# Mutating a minibinder against an ArsR-type helix-turn-helix protein

A tyrosine, with a histidine next to it on the same helix, was the landmark of this site on an HTH arsR-type domain-containing protein. The site also included arginines, a few acidic residues and a helical stretch of alanine, glutamine and methionine. All structures and binding outcomes here were computed, not measured.

Target sequence: MSTDSPQPAPPTSVTVSDPKSMRALAHPLRLRLLGILRVEGPRTVGQLSEVVDEAPGSVSYHLGTLAKFGFVVEAPELARDGRERWWRAAHDSTRFDMADVRDDPERLGASVAMRQMVLQHYLAEQLQALDLEAGLESDWLAATTSGDIAAYLTVDEAAELSAEVQALAERWWDRGRTPRDGTRAVRLLYAVFPRP

Starting binder, 83 residues: SKALEEFLKKLKERIEKSDKKDQEKILDELLDDYLKSFKDEDDKKEIRKEVKELVKGYQSKDGFKNIDKFILDVKIYLRSFEQ

In silico complex, binder last:
Amino acid sequence: MSTDSPQPAPPTSVTVSDPKSMRALAHPLRLRLLGILRVEGPRTVGQLSEVVDEAPGSVSYHLGTLAKFGFVVEAPELARDGRERWWRAAHDSTRFDMADVRDDPERLGASVAMRQMVLQHYLAEQLQALDLEAGLESDWLAATTSGDIAAYLTVDEAAELSAEVQALAERWWDRGRTPRDGTRAVRLLYAVFPRP
Amino acid sequence: SKALEEFLKKLKERIEKSDKKDQEKILDELLDDYLKSFKDEDDKKEIRKEVKELVKGYQSKDGFKNIDKFILDVKIYLRSFEQ
């Protein structure tokens, strides 16, 4: 029996396609809580309350909503005495099923709200990273990058580009799933879309 | 959504001038008016709960923090019901 098992389970994803699940993600505190649980691992309500600076009752309410729609689960096996209530993310990531969304006004409205909230969430993270940049070590700063392109592509070429970017992201996520000496969490964000 | 924009404008104006203890009452009054046209009673109950939880996240001992972000979050959430 080994306490240092090095082989993590394959990454898991949840696909979101119904309006109520989308609305569960259309909330800034729920996105923060889910993000903490996905990146940092299981936490108690009290630990989350301290990190997000929110009352434990509000944190518990939002965890309940996330659990109702399958984004988090209680992890009672982590309690050292029977009184701690531990929570963990149910999946490593979220995928959105965009098929037929435009045919259902309720799904369309919920999808737009959710995607808008996710954009705001990652904008806030990037702005925080920018504020902290002055204190970043030189080698970490040199490892960062940002940018954009615009290219004239056919629909088939755009689909090919999207698949390549997704595959790149999945390879690096799989490579860096668990902390190791000298690592820190690094965010990769990407989007491929026709320019308006 | 003229009704949503009018609600958000009133909400910002009333919250900016309010004490913390009055903010839940202000919200209830404005939501009573905004939700009159909604047909689904479960949606109305959910909206009240979610917007009250949003208010709590922006309240602090030093006052109401970042009113423009609060209004944006409320707008994003309520827009999901306008289809």
């Amino acid at each position: 029996m080994s306490t240092d098992s090095p082989q993590p389970a394959p990454p898991t994803s949840v696909t979101v396609s119904d309006p109520k699940s989308m609305r569960a993600l259309a909330h800034p505190l729920r996105l923060r809580l889910l993000g903490i649980l996905r990146v940092e691992g299981p936490r108690t309500v009290g630990q989350l309350s301290e990190v997000v600076d929110e009352a434990p009752g509000s944190v518990s309410y939002h965890l309940g909503t996330l659990a109702k729609f399958g984004f988090v689960v209680e992890a009672p096996e982590l309690a050292r005495d029977g009184r701690e209530r531990w929570w963990r993310a149910a999946h490593d990531s979220t995928r959105f099923d965009m098929a037929d969304v435009r045919d259902d006004p309720e799904r369309l409205g919920a999808s737009v709200a959710m995607r808008q909230m996710v954009l705001q969430h990652y904008l806030a993270e990037q702005l925080q990273a920018l504020d902290l940049e002055a204190g970043l070590e030189s080698d970490w700063l040199a490892a960062t990058t940002s940018g954009d392109i615009a290219a004239y592509l056919t629909v088939d070429e755009a689909a090919e580009l999207s698949a390549e970017v997704q595959a790149l992201a999945e390879r690096w996520w799989d490579r860096g799933r668990t902390p190791r000496d000298g690592t820190r969490a690094v965010r990769l964000l990407y989007a491929v879309f026709p320019r308006p | 959504s003229k009704a949503l924009e009018e609600f958000l404008k009133k909400l910002k104006e009333r919250i900016e001038k309010s004490d913390k203890k009055d903010q839940e009452k202000i919200l209830d009054e404005l939501l009573d008016d905004y939700l009159k046209s909604f047909k689904d009673e479960d949606d109305k109950k959910e909206i009240r709960k979610e917007v009250k939880e949003l208010v709590k996240g922006y309240q602090s001992k030093d006052g109401f923090k970042n009113i423009d972000k609060f209004i944006l979050d409320v707008k994003i959430y309520l827009r999901s019901f306008e289809q």

The binder met the target mainly through helices 3 and 4. Helix 3 faced target H27, P28, R30, S58, Y61 and H62, while helix 4 reached target R23, P28, A113, Q116 and M117. A script chose the mutations, all in the binder. Each candidate was built from and compared with the working design, the best so far.

## 1. F81D

With F81D in place, the target was predicted to be engaged less well than by the starting design. Binder F81, on helix 4, had rested against target R23, and the candidate could not be placed reliably. Aspartate might have paired with arginine, but a broad side chain covering it probably mattered more than opposite charge.

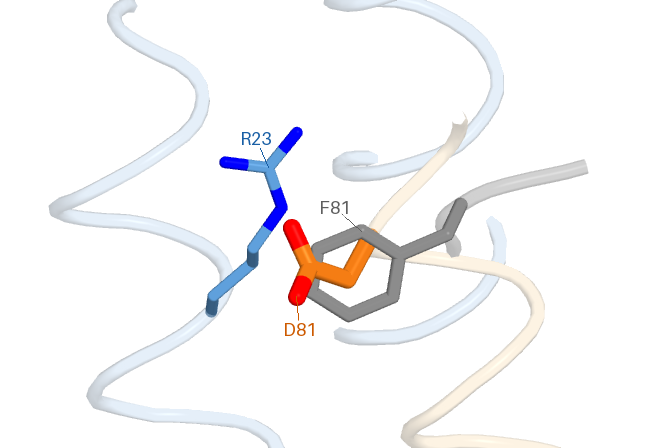
F81D beside target R23, with the old side chain gray, the new one orange and target residues blue. The close-ups each come from a single predicted structure, whose polar contacts are dashed; only those that persist from model to model count as bonds in the text.

## 2. E46L/E53V/S80T

In the E46L/E53V/S80T variant, predicted binding was about as strong as in the working design. On helix 3, L46 gave up a faint contact with target R23, and V53 stayed against target Y61 and H62 but lost the hydrogen bond to S58. On helix 4, T80 kept the backbone hydrogen bond to target R23 and added contact with A110. Binder E50 and Y77 also settled against target Y61 and A26, respectively. Gains and losses may have cancelled, and nothing was kept.

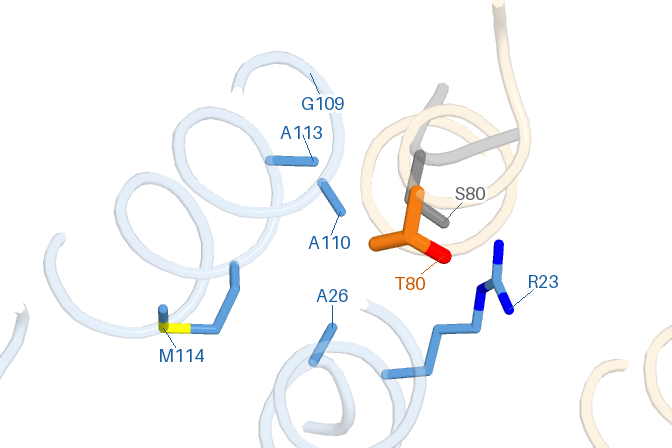
S80T among target R23, A26, A110 and their neighbors.

## 3. F81L

The F81L variant was expected to bind about as strongly as the working design. Leucine lay against target R23 as phenylalanine had, suggesting that nonpolar bulk could serve here without an aromatic ring. F81 stayed.

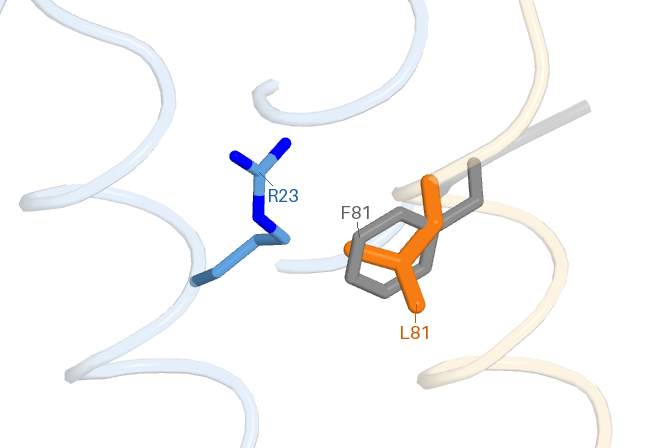
F81L next to target R23.

## 4. E46K/L54F/S80N

For E46K/L54F/S80N, the predicted verdict was strongly unfavorable. Binder E46 had grazed target R23, L54 had nestled against H27 and P28, and S80 had made a backbone hydrogen bond to R23. No dependable binding arrangement emerged. Larger residues at 54 and 80 may have crowded the interface, but the causes could not be separated.

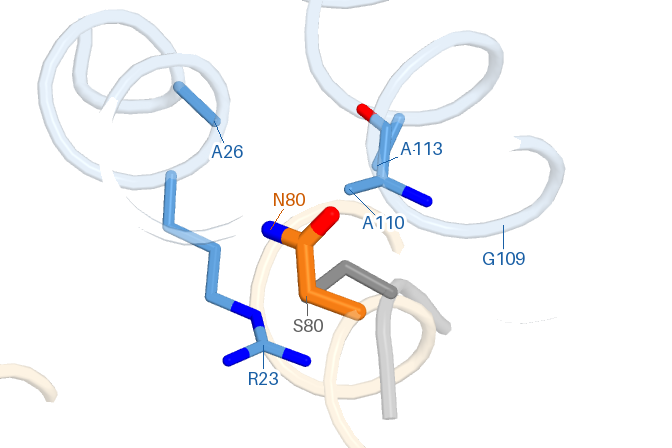
S80N with target R23, A26, G109, A110 and A113.

## 5. E50D

The E50D variant was predicted to be a greatly improved binder. On helix 3, E50 had formed a salt bridge with target R30 and a hydrogen bond to Y61. D50 kept both, came up against target H27 and made a backbone hydrogen bond with it. Binder E53 also fitted more closely against target S58. One methylene shorter, aspartate probably let the helix sit nearer while offering the same charge. This became the working design.

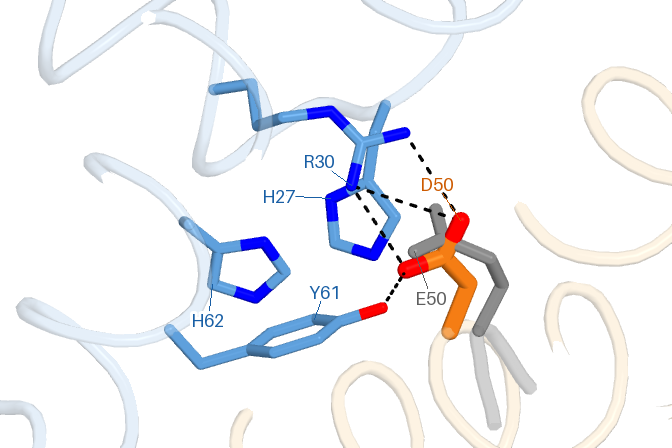
E50D amid target H27, R30, Y61 and H62.

## 6. K69D/Y77I

With K69D/Y77I in place, modelled engagement was far worse than for the working design. On helix 4, D69 lost lysine's faint contact with target Q120. I77 still brushed target A26, H27 and M117 but no longer reached R30, and binder L54 came away from target H27. Tyrosine may have supported the fit around that histidine, although these small contact changes did not fully explain the drop.

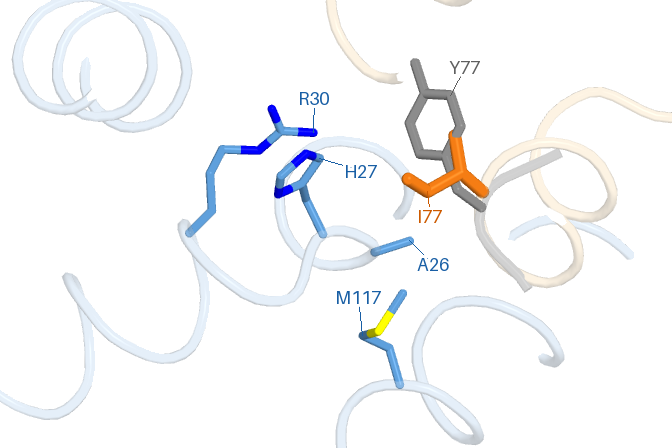
Y77I facing target A26, H27, R30 and M117.

## 7. L54K/I76E

In the L54K/I76E variant, predicted binding was much weaker, and the position of the binder became uncertain. L54 had covered target H27 and P28, and I76, on helix 4, had lain across target A113, Q116 and M117. Both mutations put charge onto largely nonpolar surfaces, where shedding water was probably costly. Either or both could have been responsible.

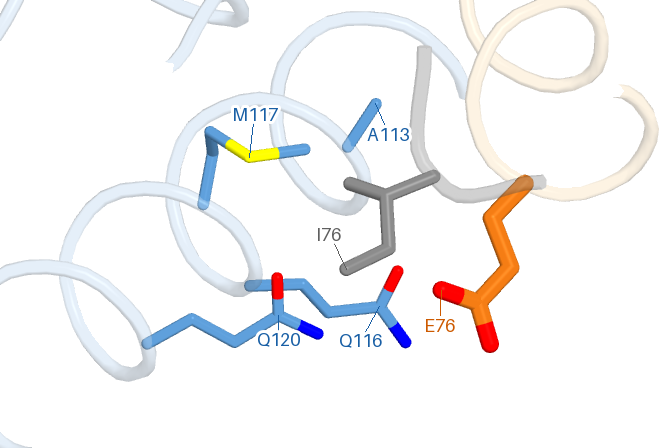
I76E opposite target A113, Q116, M117 and Q120.

## 8. I76F/E82L

The I76F/E82L variant was expected to bind less strongly. F76 kept target Q116 and M117 but exchanged A113 for Q120, hinting that the ring fitted this patch less well than isoleucine. In the binder's terminal loop, L82 lost glutamate's glancing contacts with target P105 and G109, which may also have counted.

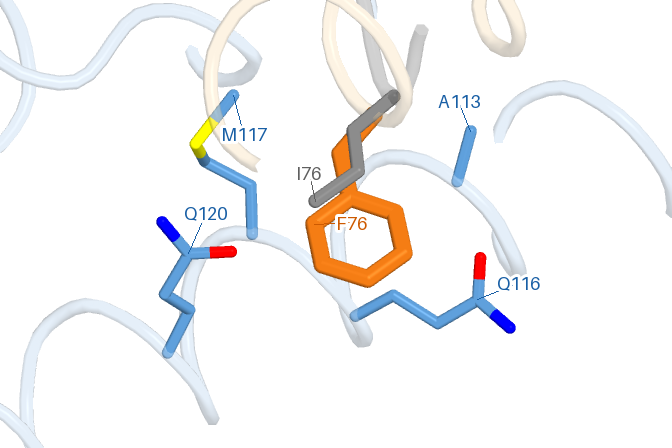
I76F against target A113, Q116, M117 and Q120.

## 9. E46R/L54I

For E46R/L54I, the predicted verdict was favorable. I54 retained leucine's contacts with target H27 and P28. R46 replaced faint contacts with target R23 and Y61 by a potentially repulsive approach to target K68. Elsewhere on helix 3, binder K61 gained a salt bridge to target E54 and a hydrogen bond to the backbone of V52, though it also neared the positive R32. These new bonds may have outweighed the repulsions. Neither mutation could be credited alone, and both entered the working design.

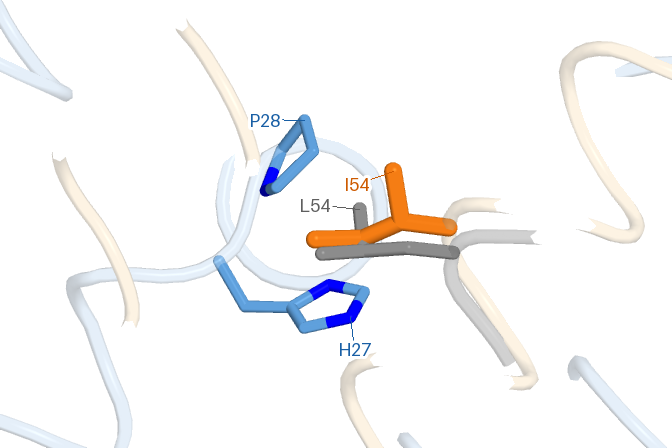
L54I beside target H27 and P28.

## 10. R46K/E53L/R79K

The R46K/E53L/R79K variant was predicted to be a severely impaired binder. K46 remained near the like charge of target K68. L53 held on to target Y61 and H62 but lost S58, hydrogen bond included. On helix 4, K79 lost arginine's hydrogen bond to target Q116 and only skimmed G109 and A113. The lost polar contacts were a plausible cause, although candidate 2 had given up the S58 bond with no net cost.

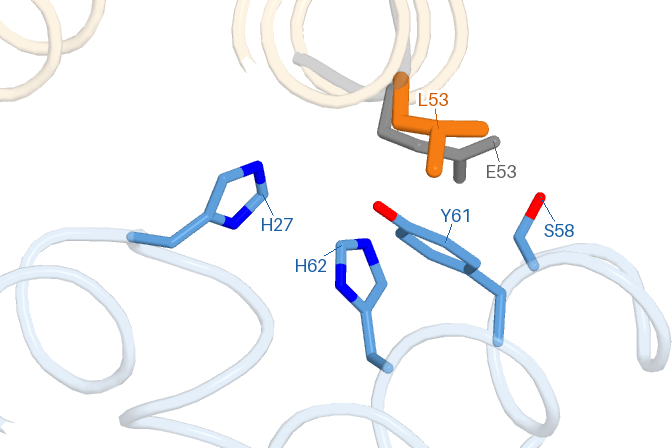
E53L with target H27, S58, Y61 and H62.

## 11. L72F/F81M/Q83L

With L72F/F81M/Q83L in place, the target was predicted to be engaged far less well, and no trustworthy complex resulted. Binder L72, on helix 4, had leaned on target Q120, F81 on R23, and the terminal Q83 on E106. A bulkier residue at 72 or a nonpolar one beside the target's glutamate might have fitted poorly, but no mutation was isolated.

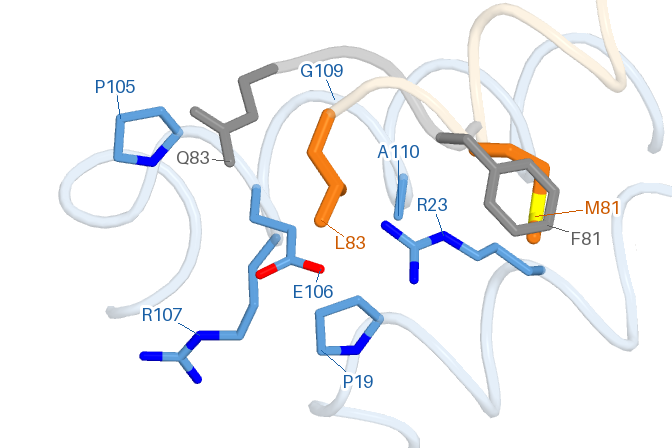
Q83L and F81M laid onto the earlier design's pose, near target R23, P105 and E106.

## 12. E53R/K56I

In the E53R/K56I variant, computed binding was much weaker, with no reliable placement. Binder E53 had hydrogen-bonded to target S58 while lying against Y61 and H62, whereas K56, also on helix 3, had only grazed S58. Arginine's length and reversed charge seemed the likelier problem, though K56I was not tested alone.

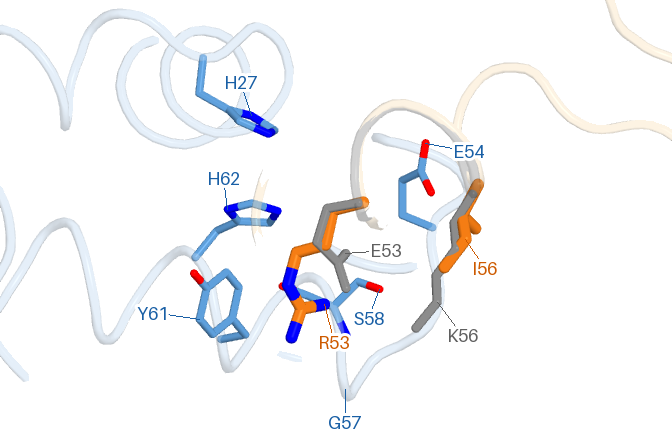
E53R and K56I laid onto the earlier design's pose, near target S58, Y61 and H62.

## 13. K56Q/R79K/F81I

The K56Q/R79K/F81I variant was expected to bind far less strongly, and its docking was unresolved. The mutations affected a light touch on target S58, the hydrogen bond to Q116 and the cover over R23. Isoleucine, branched close to the backbone, may have covered that arginine less well than leucine or phenylalanine, but the contacts could not settle this.

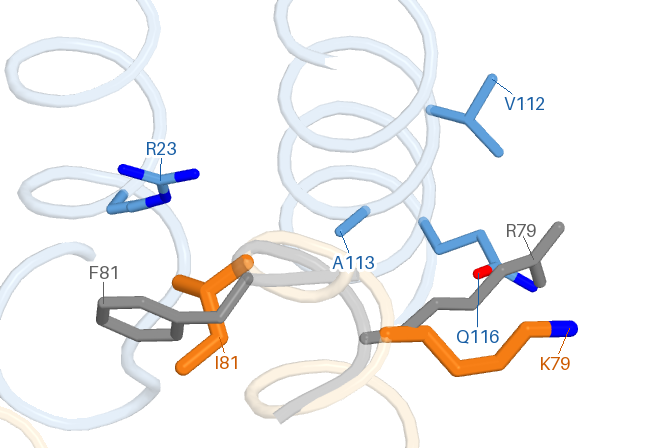
R79K and F81I laid onto the earlier design's pose, with target R23, V112, A113 and Q116.

## 14. R46T/R79K/F81Y

For R46T/R79K/F81Y, the predicted verdict was favorable. T46 removed the positive charge near target K68 and lightly touched Y61. K79 gave up the hydrogen bond to target Q116, only brushing it along with G109 and A113, while Y81 kept a ring against target R23. Relief of repulsion may have helped, though credit could not be divided. R79K, also present in candidates 10 and 13, was evidently tolerable in this company. All three mutations joined the working design.

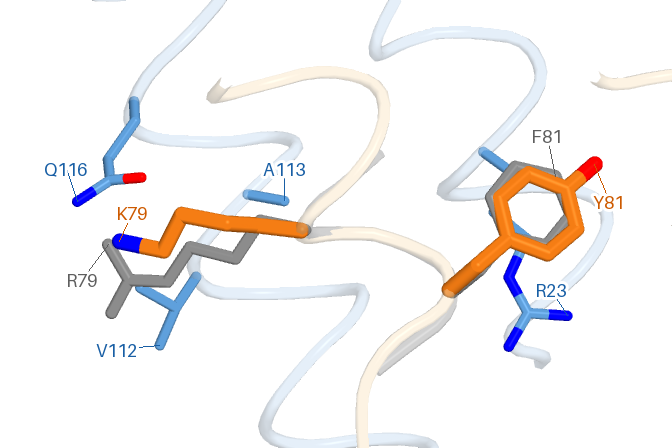
R79K and F81Y with target R23, V112, A113 and Q116.

## 15. D50G/K56T/I76V

The D50G/K56T/I76V variant was predicted to be a greatly impaired binder, without a credible bound arrangement. Glycine removed the carboxylate that had held target R30 and Y61, and may have loosened helix 3. Valine offered less bulk to target A113, Q116 and M117, and threonine replaced a lysine that had skimmed target E54 and S58. Losing D50 was the leading suspect, though unproven.

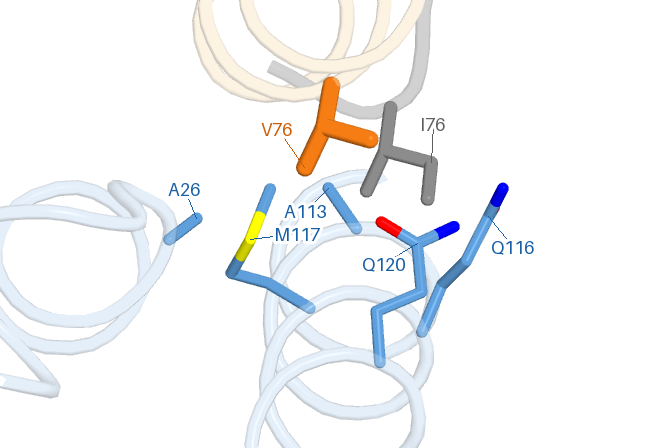
I76V near target A113, Q116 and M117.

## What the target wants from a binder

Candidate 14 was the best design overall, carrying E46T/E50D/L54I/R79K/F81Y relative to the start. Its predicted binding was far better, and its interface was modelled with confidence.

Final sequence: SKALEEFLKKLKERIEKSDKKDQEKILDELLDDYLKSFKDEDDKKTIRKDVKEIVKGYQSKDGFKNIDKFILDVKIYLKSYEQ

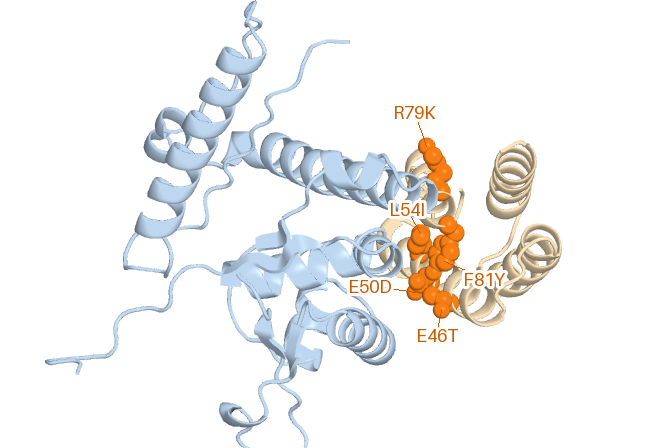
The final complex, with the target pale blue, the binder pale orange and side chains that differ from the start as orange spheres.

On binder helix 3, the predictions favored a short acid at 50, linking target H27, R30 and Y61. This was the only gain traced to a single mutation. They also favored an aliphatic residue at 54 against target H27 and P28, and retained glutamate at 53, hydrogen-bonded to target S58 and H62, although valine there was tolerated in one combination. Binder K49 rested on target Y61, and binder S60 and K61 bonded to the target's V52–E54 loop. A small neutral residue at 46 avoided repulsion from target K68.

On helix 4, the favored design had isoleucine at 76 across target A113, Q116 and M117, and tyrosine at 77 against H27. Binder L72 and D73 met target Q120 and P28, respectively. Target R23 was served by a small residue at 80 and an aromatic ring at 81, where leucine had also sufficed.

The predictions argued directly against aspartate at 81. With less certainty, because the mutations came in groups, they disfavored glycine at 50, arginine or leucine at 53, charge or a ring at 54 or 76, valine at 76, and loss of the tyrosine at 77.